Designing a small binder against an ArnR1-like winged helix domain

The binder covered a largely helical face of the ArnR1-like winged helix-turn-helix domain-containing protein from Coprobacillus cateniformis. Aromatic and aliphatic side chains lined this surface, with charged residues and the target's N-terminal segment around them.

Target sequence: MKRRIEYSPNIILFQMIALLPENNFNLTLVAKLLQKERTNLYRLLTFLSTKDYDFYHIVDGKKLLTEEGIKLYTYAKVISHAYVQIQCIEKKSVPVTGTNR

Starting binder, three helices and 83 residues: MSEEEVKKMAREMAKEIKRGEKEIVEAEPPEGLSEEEKEKVRAKNLDIAKFLFEKIMDFFDYLATYPGRLGKVAKEFIKVYLQ

In silico complex, binder last:
């Protein structure tokens, strides 16, 4: 049986990119929001860095989006919205019983 | 949700995502940069768009293996996305 789509590494990546700037780049908090291990998200963030994409930089002690980071963040918001729509399809395929996962 | 509604949603998602990628590729470099620096920015924008395209394809290729409406939405998305 295939795993649920919320465990896909690619969707988790976009969810993380969409949430980090809005949560002051607090990886522990974002991991809690996504119900994922912090180390899993850390690996995804590190992977992004190996692609020469500077997601954020430190300016006056604060983490702020770079120009690349703004592009990634904006795009990740579009993907996250599409993911919500996909979840709606999944729910309509299975009757709602109040035990939603 | 009807099959027509599922296909319409898939087409709208594909168009929105394609538009986002196009906007990234076509973003104007800052005016204060030299022409060499501007070309580097354009090259990086293209690289970012390629990275995003690959991740979207990986996700929807995976989703397309699902039975039922999830698979149908993914297949319709891919059809429109690659046009």
């Amino acid at each position: 049986m295939k795993r649920r789509i919320e465990y896909s590494p690619n969707i988790i990546l976009f969810q993380m990119i969409a949430l980090l700037p809005e949560n002051n780049f607090n990886l522990t908090l974002v991991a809690k929001l996504l119900q994922k291990e912090r180390t899993n998200l850390y690996r995804l963030l590190t992977f992004l860095s190996t692609k020469d994409y500077d997601f954020y930089h430190i300016v006056d002690g604060k983490k702020l989006l770079t120009e690349e980071g703004i592009k990634l963040y904006t795009y990740a918001k579009v993907i996250s919205h599409a993911y919500v729509q996909i979840q709606c399809i999944e729910k309509k395929s299975v009757p709602v019983t109040g035990t939603n996962r | 949700m009807s099959e027509e509604e599922v296909k319409k949603m898939a087409r709208e998602m594909a168009k929105e995502i394609k538009r986002g990628e196009k906007e990234i590729v076509e973003a104007e470099p800052p005016e204060g940069l030299s022409e060499e620096e501007k070309e580097k920015v354009r090259a990086k924008n293209l690289d970012i768009a390629k990275f995003l395209f690959e991740k979207i394809m990986d996700f929807f290729d995976y989703l397309a293996t699902y039975p039922g409406r999830l698979g149908k939405v993914a297949k319709e998305f891919i059809k429109v996305y690659l046009q």

All structures and binding outcomes here were computed, and none was checked by experiment. Mutations were always in the binder, and each variant was made from and compared with the reference, the best design up to that point.

Variant 1. The binder bearing E to D at position 16, F to E at position 59 and L to E at position 63 was predicted to hold the target less well than the reference. It could not be placed reliably. E16 had rested against target V78, F59 against target S8, I11 and I86, and L63 against target I86. Bringing carboxylates to this mostly nonpolar patch was probably costly.

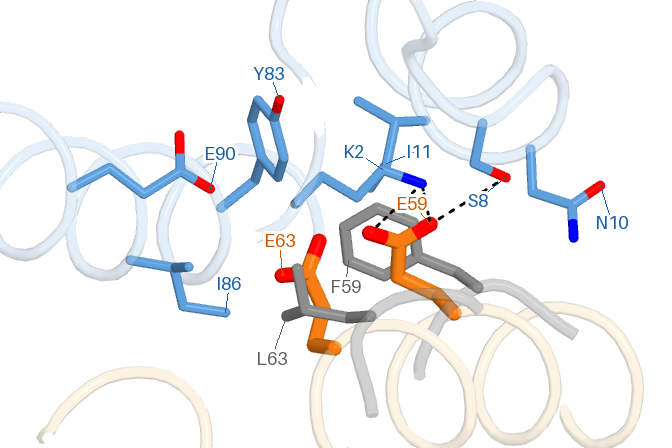
F to E at position 59 and L to E at position 63 near target S8, I11 and I86, with old side chains gray, new ones orange and target residues blue. Only one of the repeated predictions is pictured each time, with dashes for its possible hydrogen bonds; only those that persist from model to model count as bonds in the text.

Variant 2. M to E at position 9, E to L at position 21 and T to S at position 65 yielded a far looser predicted binder, with no dependable pose. M9 had lain on target Q85 and I89, E21 had hydrogen-bonded to target Y75, and T65 had touched target K2. Charge beside target I89 and the loss of that hydrogen bond were both possible causes.

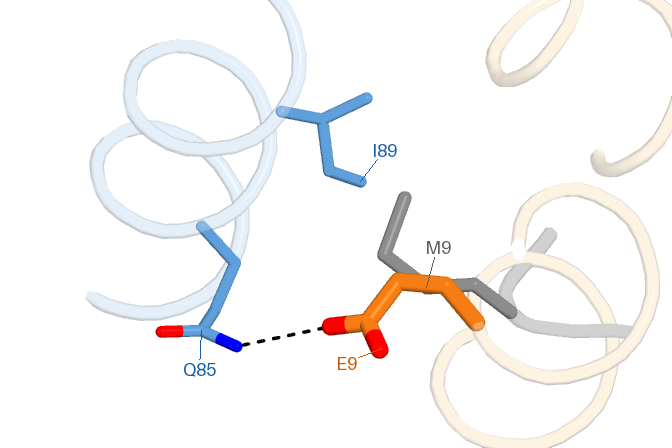
M to E at position 9, with target Q85 and I89.

Variant 3. E to L at position 21, D to E at position 47 and T to S at position 65 made the modelled interaction far weaker. Placement was again uncertain. D47 had bonded to target Y53 through a backbone hydrogen bond, which glutamate could in principle keep. Suspicion therefore fell on the two mutations shared with variant 2, without separating them.

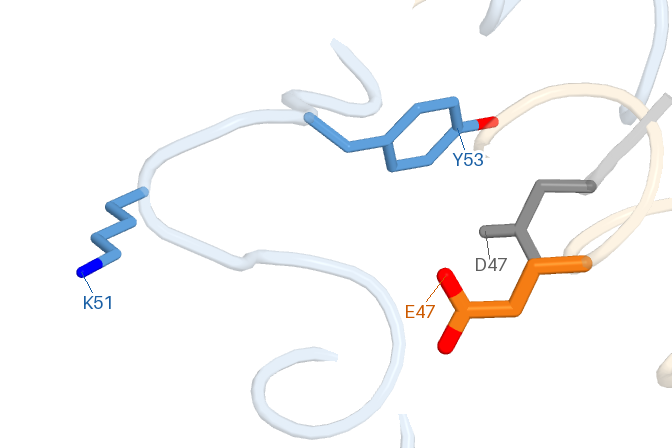
D to E at position 47, with target K51 and Y53.

Variant 4. For D to L at position 58, T to W at position 65 and R to Q at position 69, the prediction was, in a word, worse. L58 reached target Y7, but W65 only grazed target K2, and position 69 stayed marginal. Binder I24 lost target Y75, while binder L70 traded target I89 for I86. Added bulk at the rim apparently did not offset these shifts.

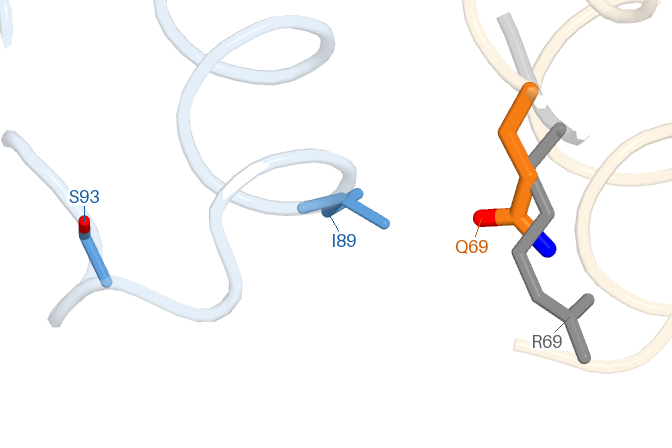
R to Q at position 69, with target I89 and S93.

Variant 5. Versus the reference, E to D at position 3, D to N at position 61 and V to F at position 73 bound better in the model. Positions 3 and 61, on the first and second helices, had no lasting target contact before or after. On the third helix, V73 had touched target I89, whereas F73 covered target I86 as well. A ring spanning these isoleucines was a plausible source of the gain, though it was not tested alone. All three mutations were carried forward.

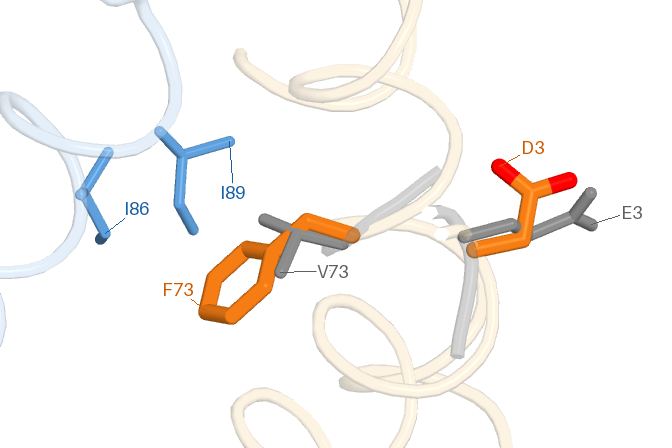
V to F at position 73 and E to D at position 3, with target I86 and I89.

Variant 6. The binder bearing F to L at position 59, L to Q at position 63 and L to H at position 70 was expected to bind far worse. No trustworthy complex emerged. F59 and L63 had both met target I86, and L70 had leaned on target E90. As in variant 1, thinning the hydrophobic cover around target I11 and I86 was a likely problem.

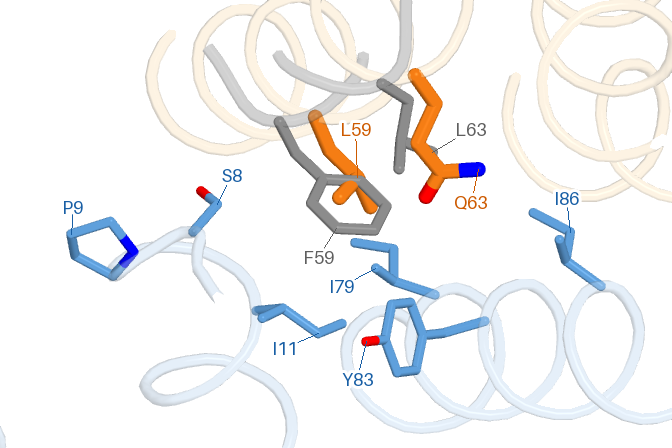
F to L at position 59 and L to Q at position 63, with target I11, Y83 and I86.

Variant 7. E to R at position 21, L to I at position 52 and Y to H at position 62 yielded a looser computed binder. R21 lost the hydrogen bond to target Y75, and H62 gave up an already faint contact. L52, midway along the second helix, had reached target F14, L72 and Y75, but I52 kept only the tyrosine. Branching nearer the backbone may have fitted this site poorly.

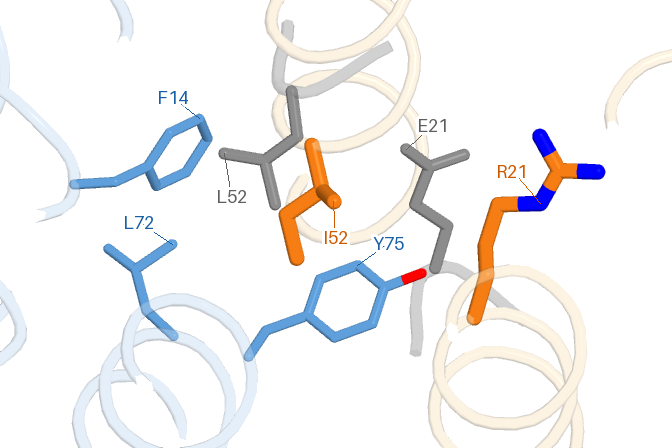
L to I at position 52 and E to R at position 21, with target F14, L72 and Y75.

Variant 8. I to L at position 56, Y to L at position 62 and L to Q at position 70 made the predicted interaction stronger. L56 kept target I79 but drew back from target F14 and Y75. L62 settled against target R3 and I5, where tyrosine had merely brushed nearby residues, and Q70 added hydrogen bonds with target I86 and E90. A closer fit to the N-terminal segment may have helped. Binder E21 lost its bond to target Y75, so that bond appeared dispensable here. This variant became the reference.

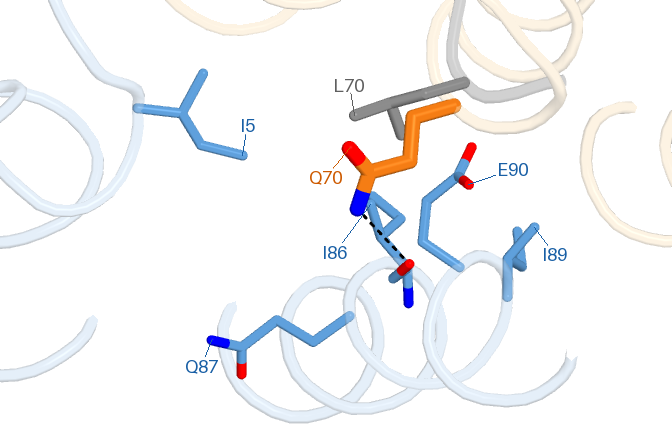
L to Q at position 70, with target I86, I89 and E90.

Variant 9. The modelled effect of A to S at position 27, L to Y at position 62 and F to V at position 73 was roughly neutral. S27, in a loop, gained a hydrogen bond to target K71. Y62 lay along target I5, Y7 and S8, and V73 now reached both target I86 and I89. Neither L62 nor F73 seemed indispensable, although the serine could have masked a loss. The reference stood.

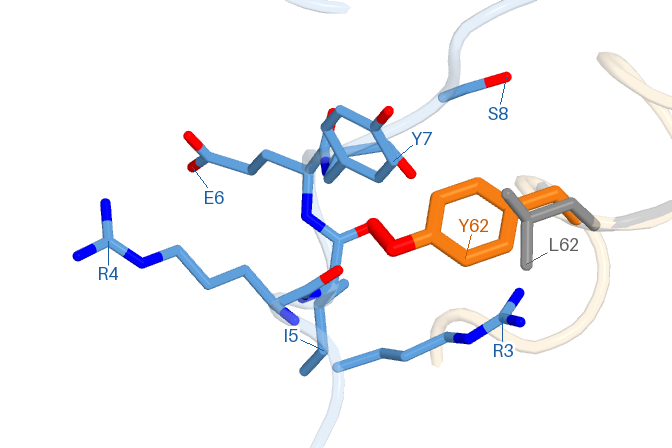
L to Y at position 62, with target R3, I5, Y7 and S8.

Variant 10. K to E at position 55, L to Y at position 62 and R to F at position 69 bound far worse by prediction. K55 had lain across target N10 and F14; the shorter, oppositely charged E55 met target L13 and F14. Y62 made no steady contact, and F69 lost the arginine's hydrogen bonds with target I89 and E90. Since variant 9 had tolerated Y62, positions 55 and 69 were the likelier causes.

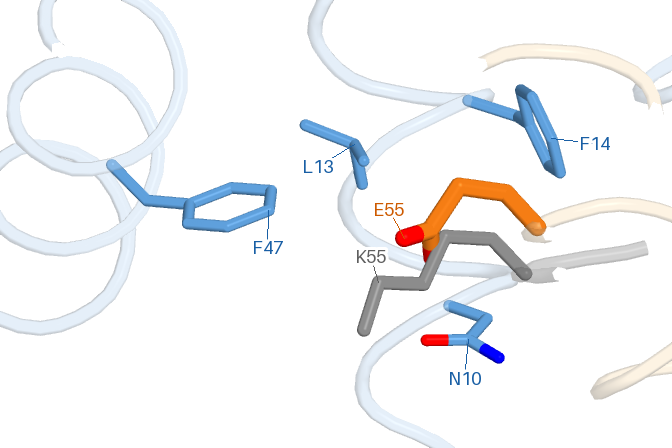
K to E at position 55, with target N10, L13, F14 and F47.

Variant 11. The binder bearing only I to L at position 24 was predicted to hold the target less well. On the first helix, I24 had contacted target K71 and Y75. L24 exchanged the tyrosine for target L72, which binder L52 then lost. The two side chains are equally large and nonpolar, so shape presumably made the difference.

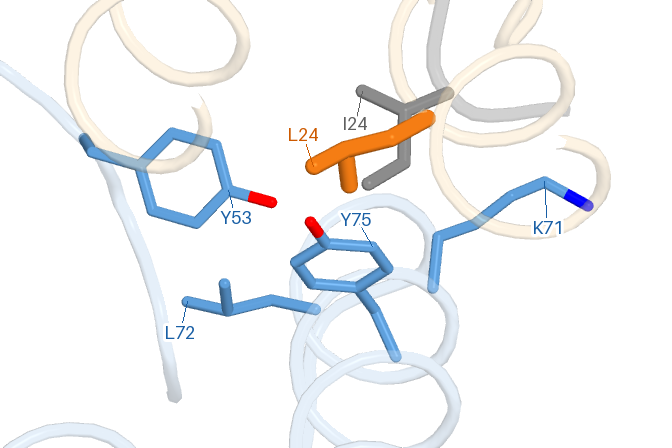
I to L at position 24, with target K71, L72 and Y75.

Variant 12. M to L at position 9, I to Q at position 17 and I to E at position 24 yielded a far looser modelled binder, whose position remained unresolved. M9 had met target Q85 and I89, I17 had covered target Y75, V78 and I79, and I24 had flanked the same tyrosine. Polar replacements probably suited this greasy strip badly.

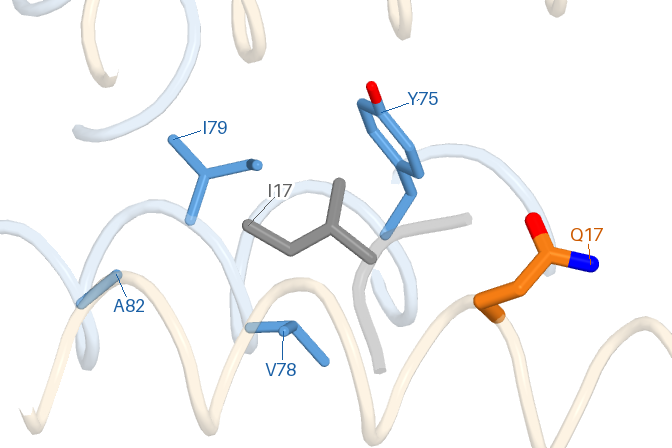
I to Q at position 17, laid onto the reference's pose, with target Y75, V78 and I79.

Variant 13. E to V at position 23, A to K at position 27 and F to I at position 59 made the predicted interaction neither clearly stronger nor weaker. Position 23 stayed out of contact, and position 27 still only skimmed target K71. I59 kept target I11 and traded target I5 and Y83 for N10 and F14. A ring was thus apparently optional when another hydrophobic side chain found enough surface. Nothing was carried forward.

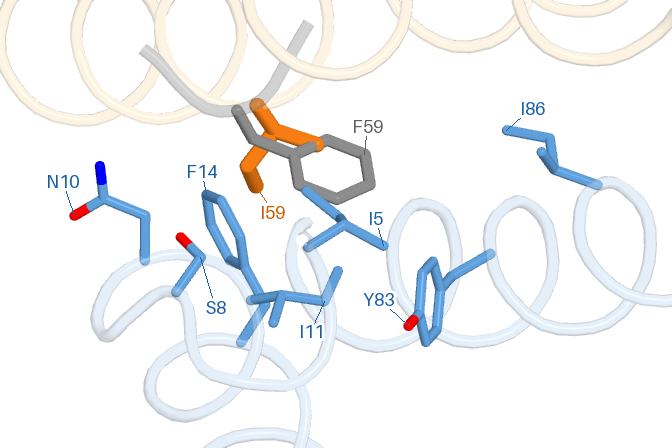
F to I at position 59, with target N10, I11, F14 and Y83.

Variant 14. For L to W at position 62, T to D at position 65 and Y to T at position 66, the prediction was essentially neutral. W62 spread along the target from R3 to P9, and D65 remained peripheral. T66 touched target R3 but lost the tyrosine's hydrogen bond to the backbone of target I5. Gains and losses may have cancelled, and the reference was kept.

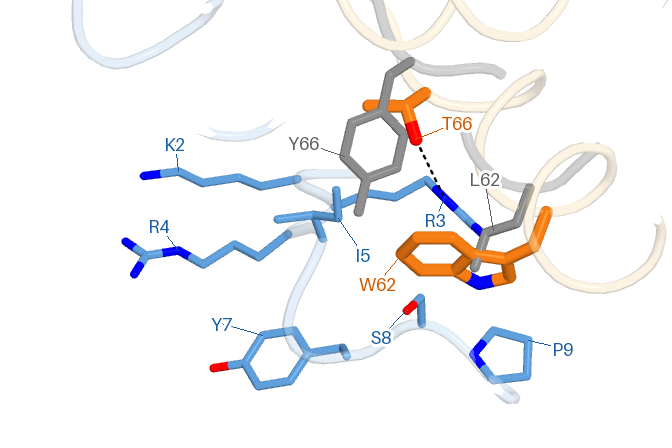
L to W at position 62 and Y to T at position 66, with target R3, I5, Y7 and P9.

Variant 15. Versus the reference, Q to L at position 70 bound far better in the model. Restoring leucine removed the hydrogen bonds with target I86 and E90 and left contact with the glutamate. Elsewhere, binder M13 regained target I86 and binder F59 regained target S8. The contacts did not fully explain so large a gain, but hydrogen bonds must repay the cost of displacing water, and a nonpolar side chain may have seated better. Variant 8 had probably improved despite its glutamine. L70 was carried forward.

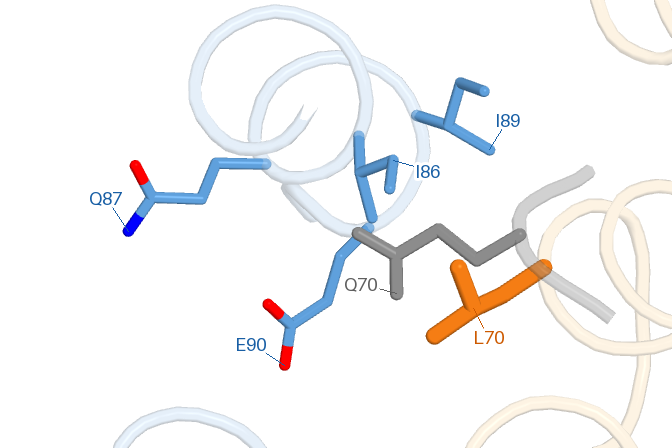
Q to L at position 70, with target I86, I89 and E90.

Variant 16. The binder bearing I to V at position 48, L to P at position 56 and F to L at position 59 was expected to bind far worse. V48 kept target Y53 but lost E68, and L59 kept target I11 but lost S8 and Y83. P56 touched target F14 and I79, yet proline lacks the backbone NH that a helix needs. Both reduced coverage and a strained second helix could have contributed.

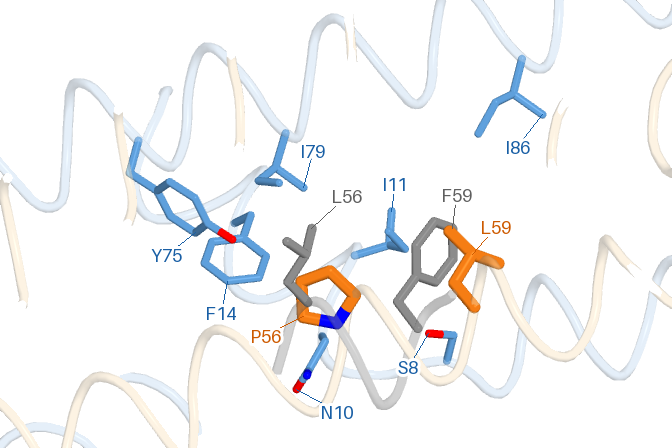
F to L at position 59 and L to P at position 56, with target I11, F14 and I79.

Variant 17. I to M at position 17, L to M at position 52 and L to M at position 56 yielded a far looser predicted binder. M17 added target V78, M52 added target F14 and A76, and M56 pressed on target I79, while binder M13, K55 and F59 each lost some contact. Flexible methionines may have cost more to immobilize or crowded the interface, though the contacts left this unsettled.

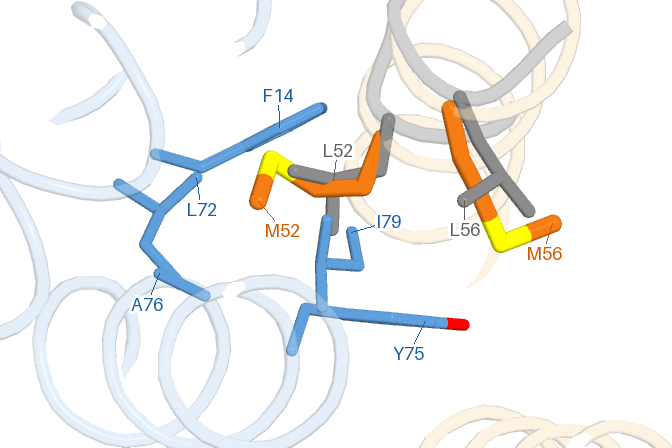
L to M at positions 52 and 56, with target F14, L72, Y75 and I79.

The best design was variant 15, predicted to bind far better than the start and through a confidently modelled interface. It carried E to D at position 3, I to L at position 56, D to N at position 61, Y to L at position 62 and V to F at position 73.

Final sequence: MSDEEVKKMAREMAKEIKRGEKEIVEAEPPEGLSEEEKEKVRAKNLDIAKFLFEKLMDFFNLLATYPGRLGKFAKEFIKVYLQ

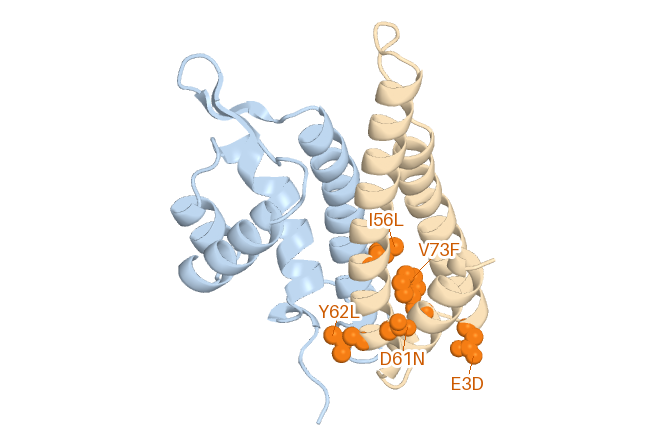
The final complex, with the target pale blue, the binder pale orange and side chains that differ from the start as orange spheres.

Overall, the predictions favored well-fitted hydrophobic side chains along the target's helices. Binder I17, I24 and L52 surrounded target Y75, while I48 and F51 covered the region around target Y53 and F47. Binder M13, F60, L63 and F73 gathered on target I86, with M9 and F73 on target I89. Position 59 accepted phenylalanine or isoleucine against target I11. Polar contacts persisted at the edges, from binder K44 to target E68 and from binder Y66 to the target's N-terminal backbone, and position 62 tolerated several large side chains.

Single mutations gave the firmest preferences: isoleucine over leucine at position 24, and leucine over glutamine at position 70. Less certainly, the predictions argued against polar residues at positions 17, 24, 59 and 63, glutamate at 55, leucine at 59, proline in the second helix and several methionines at the center. Extra contacts or hydrogen bonds alone did not ensure tighter predicted binding.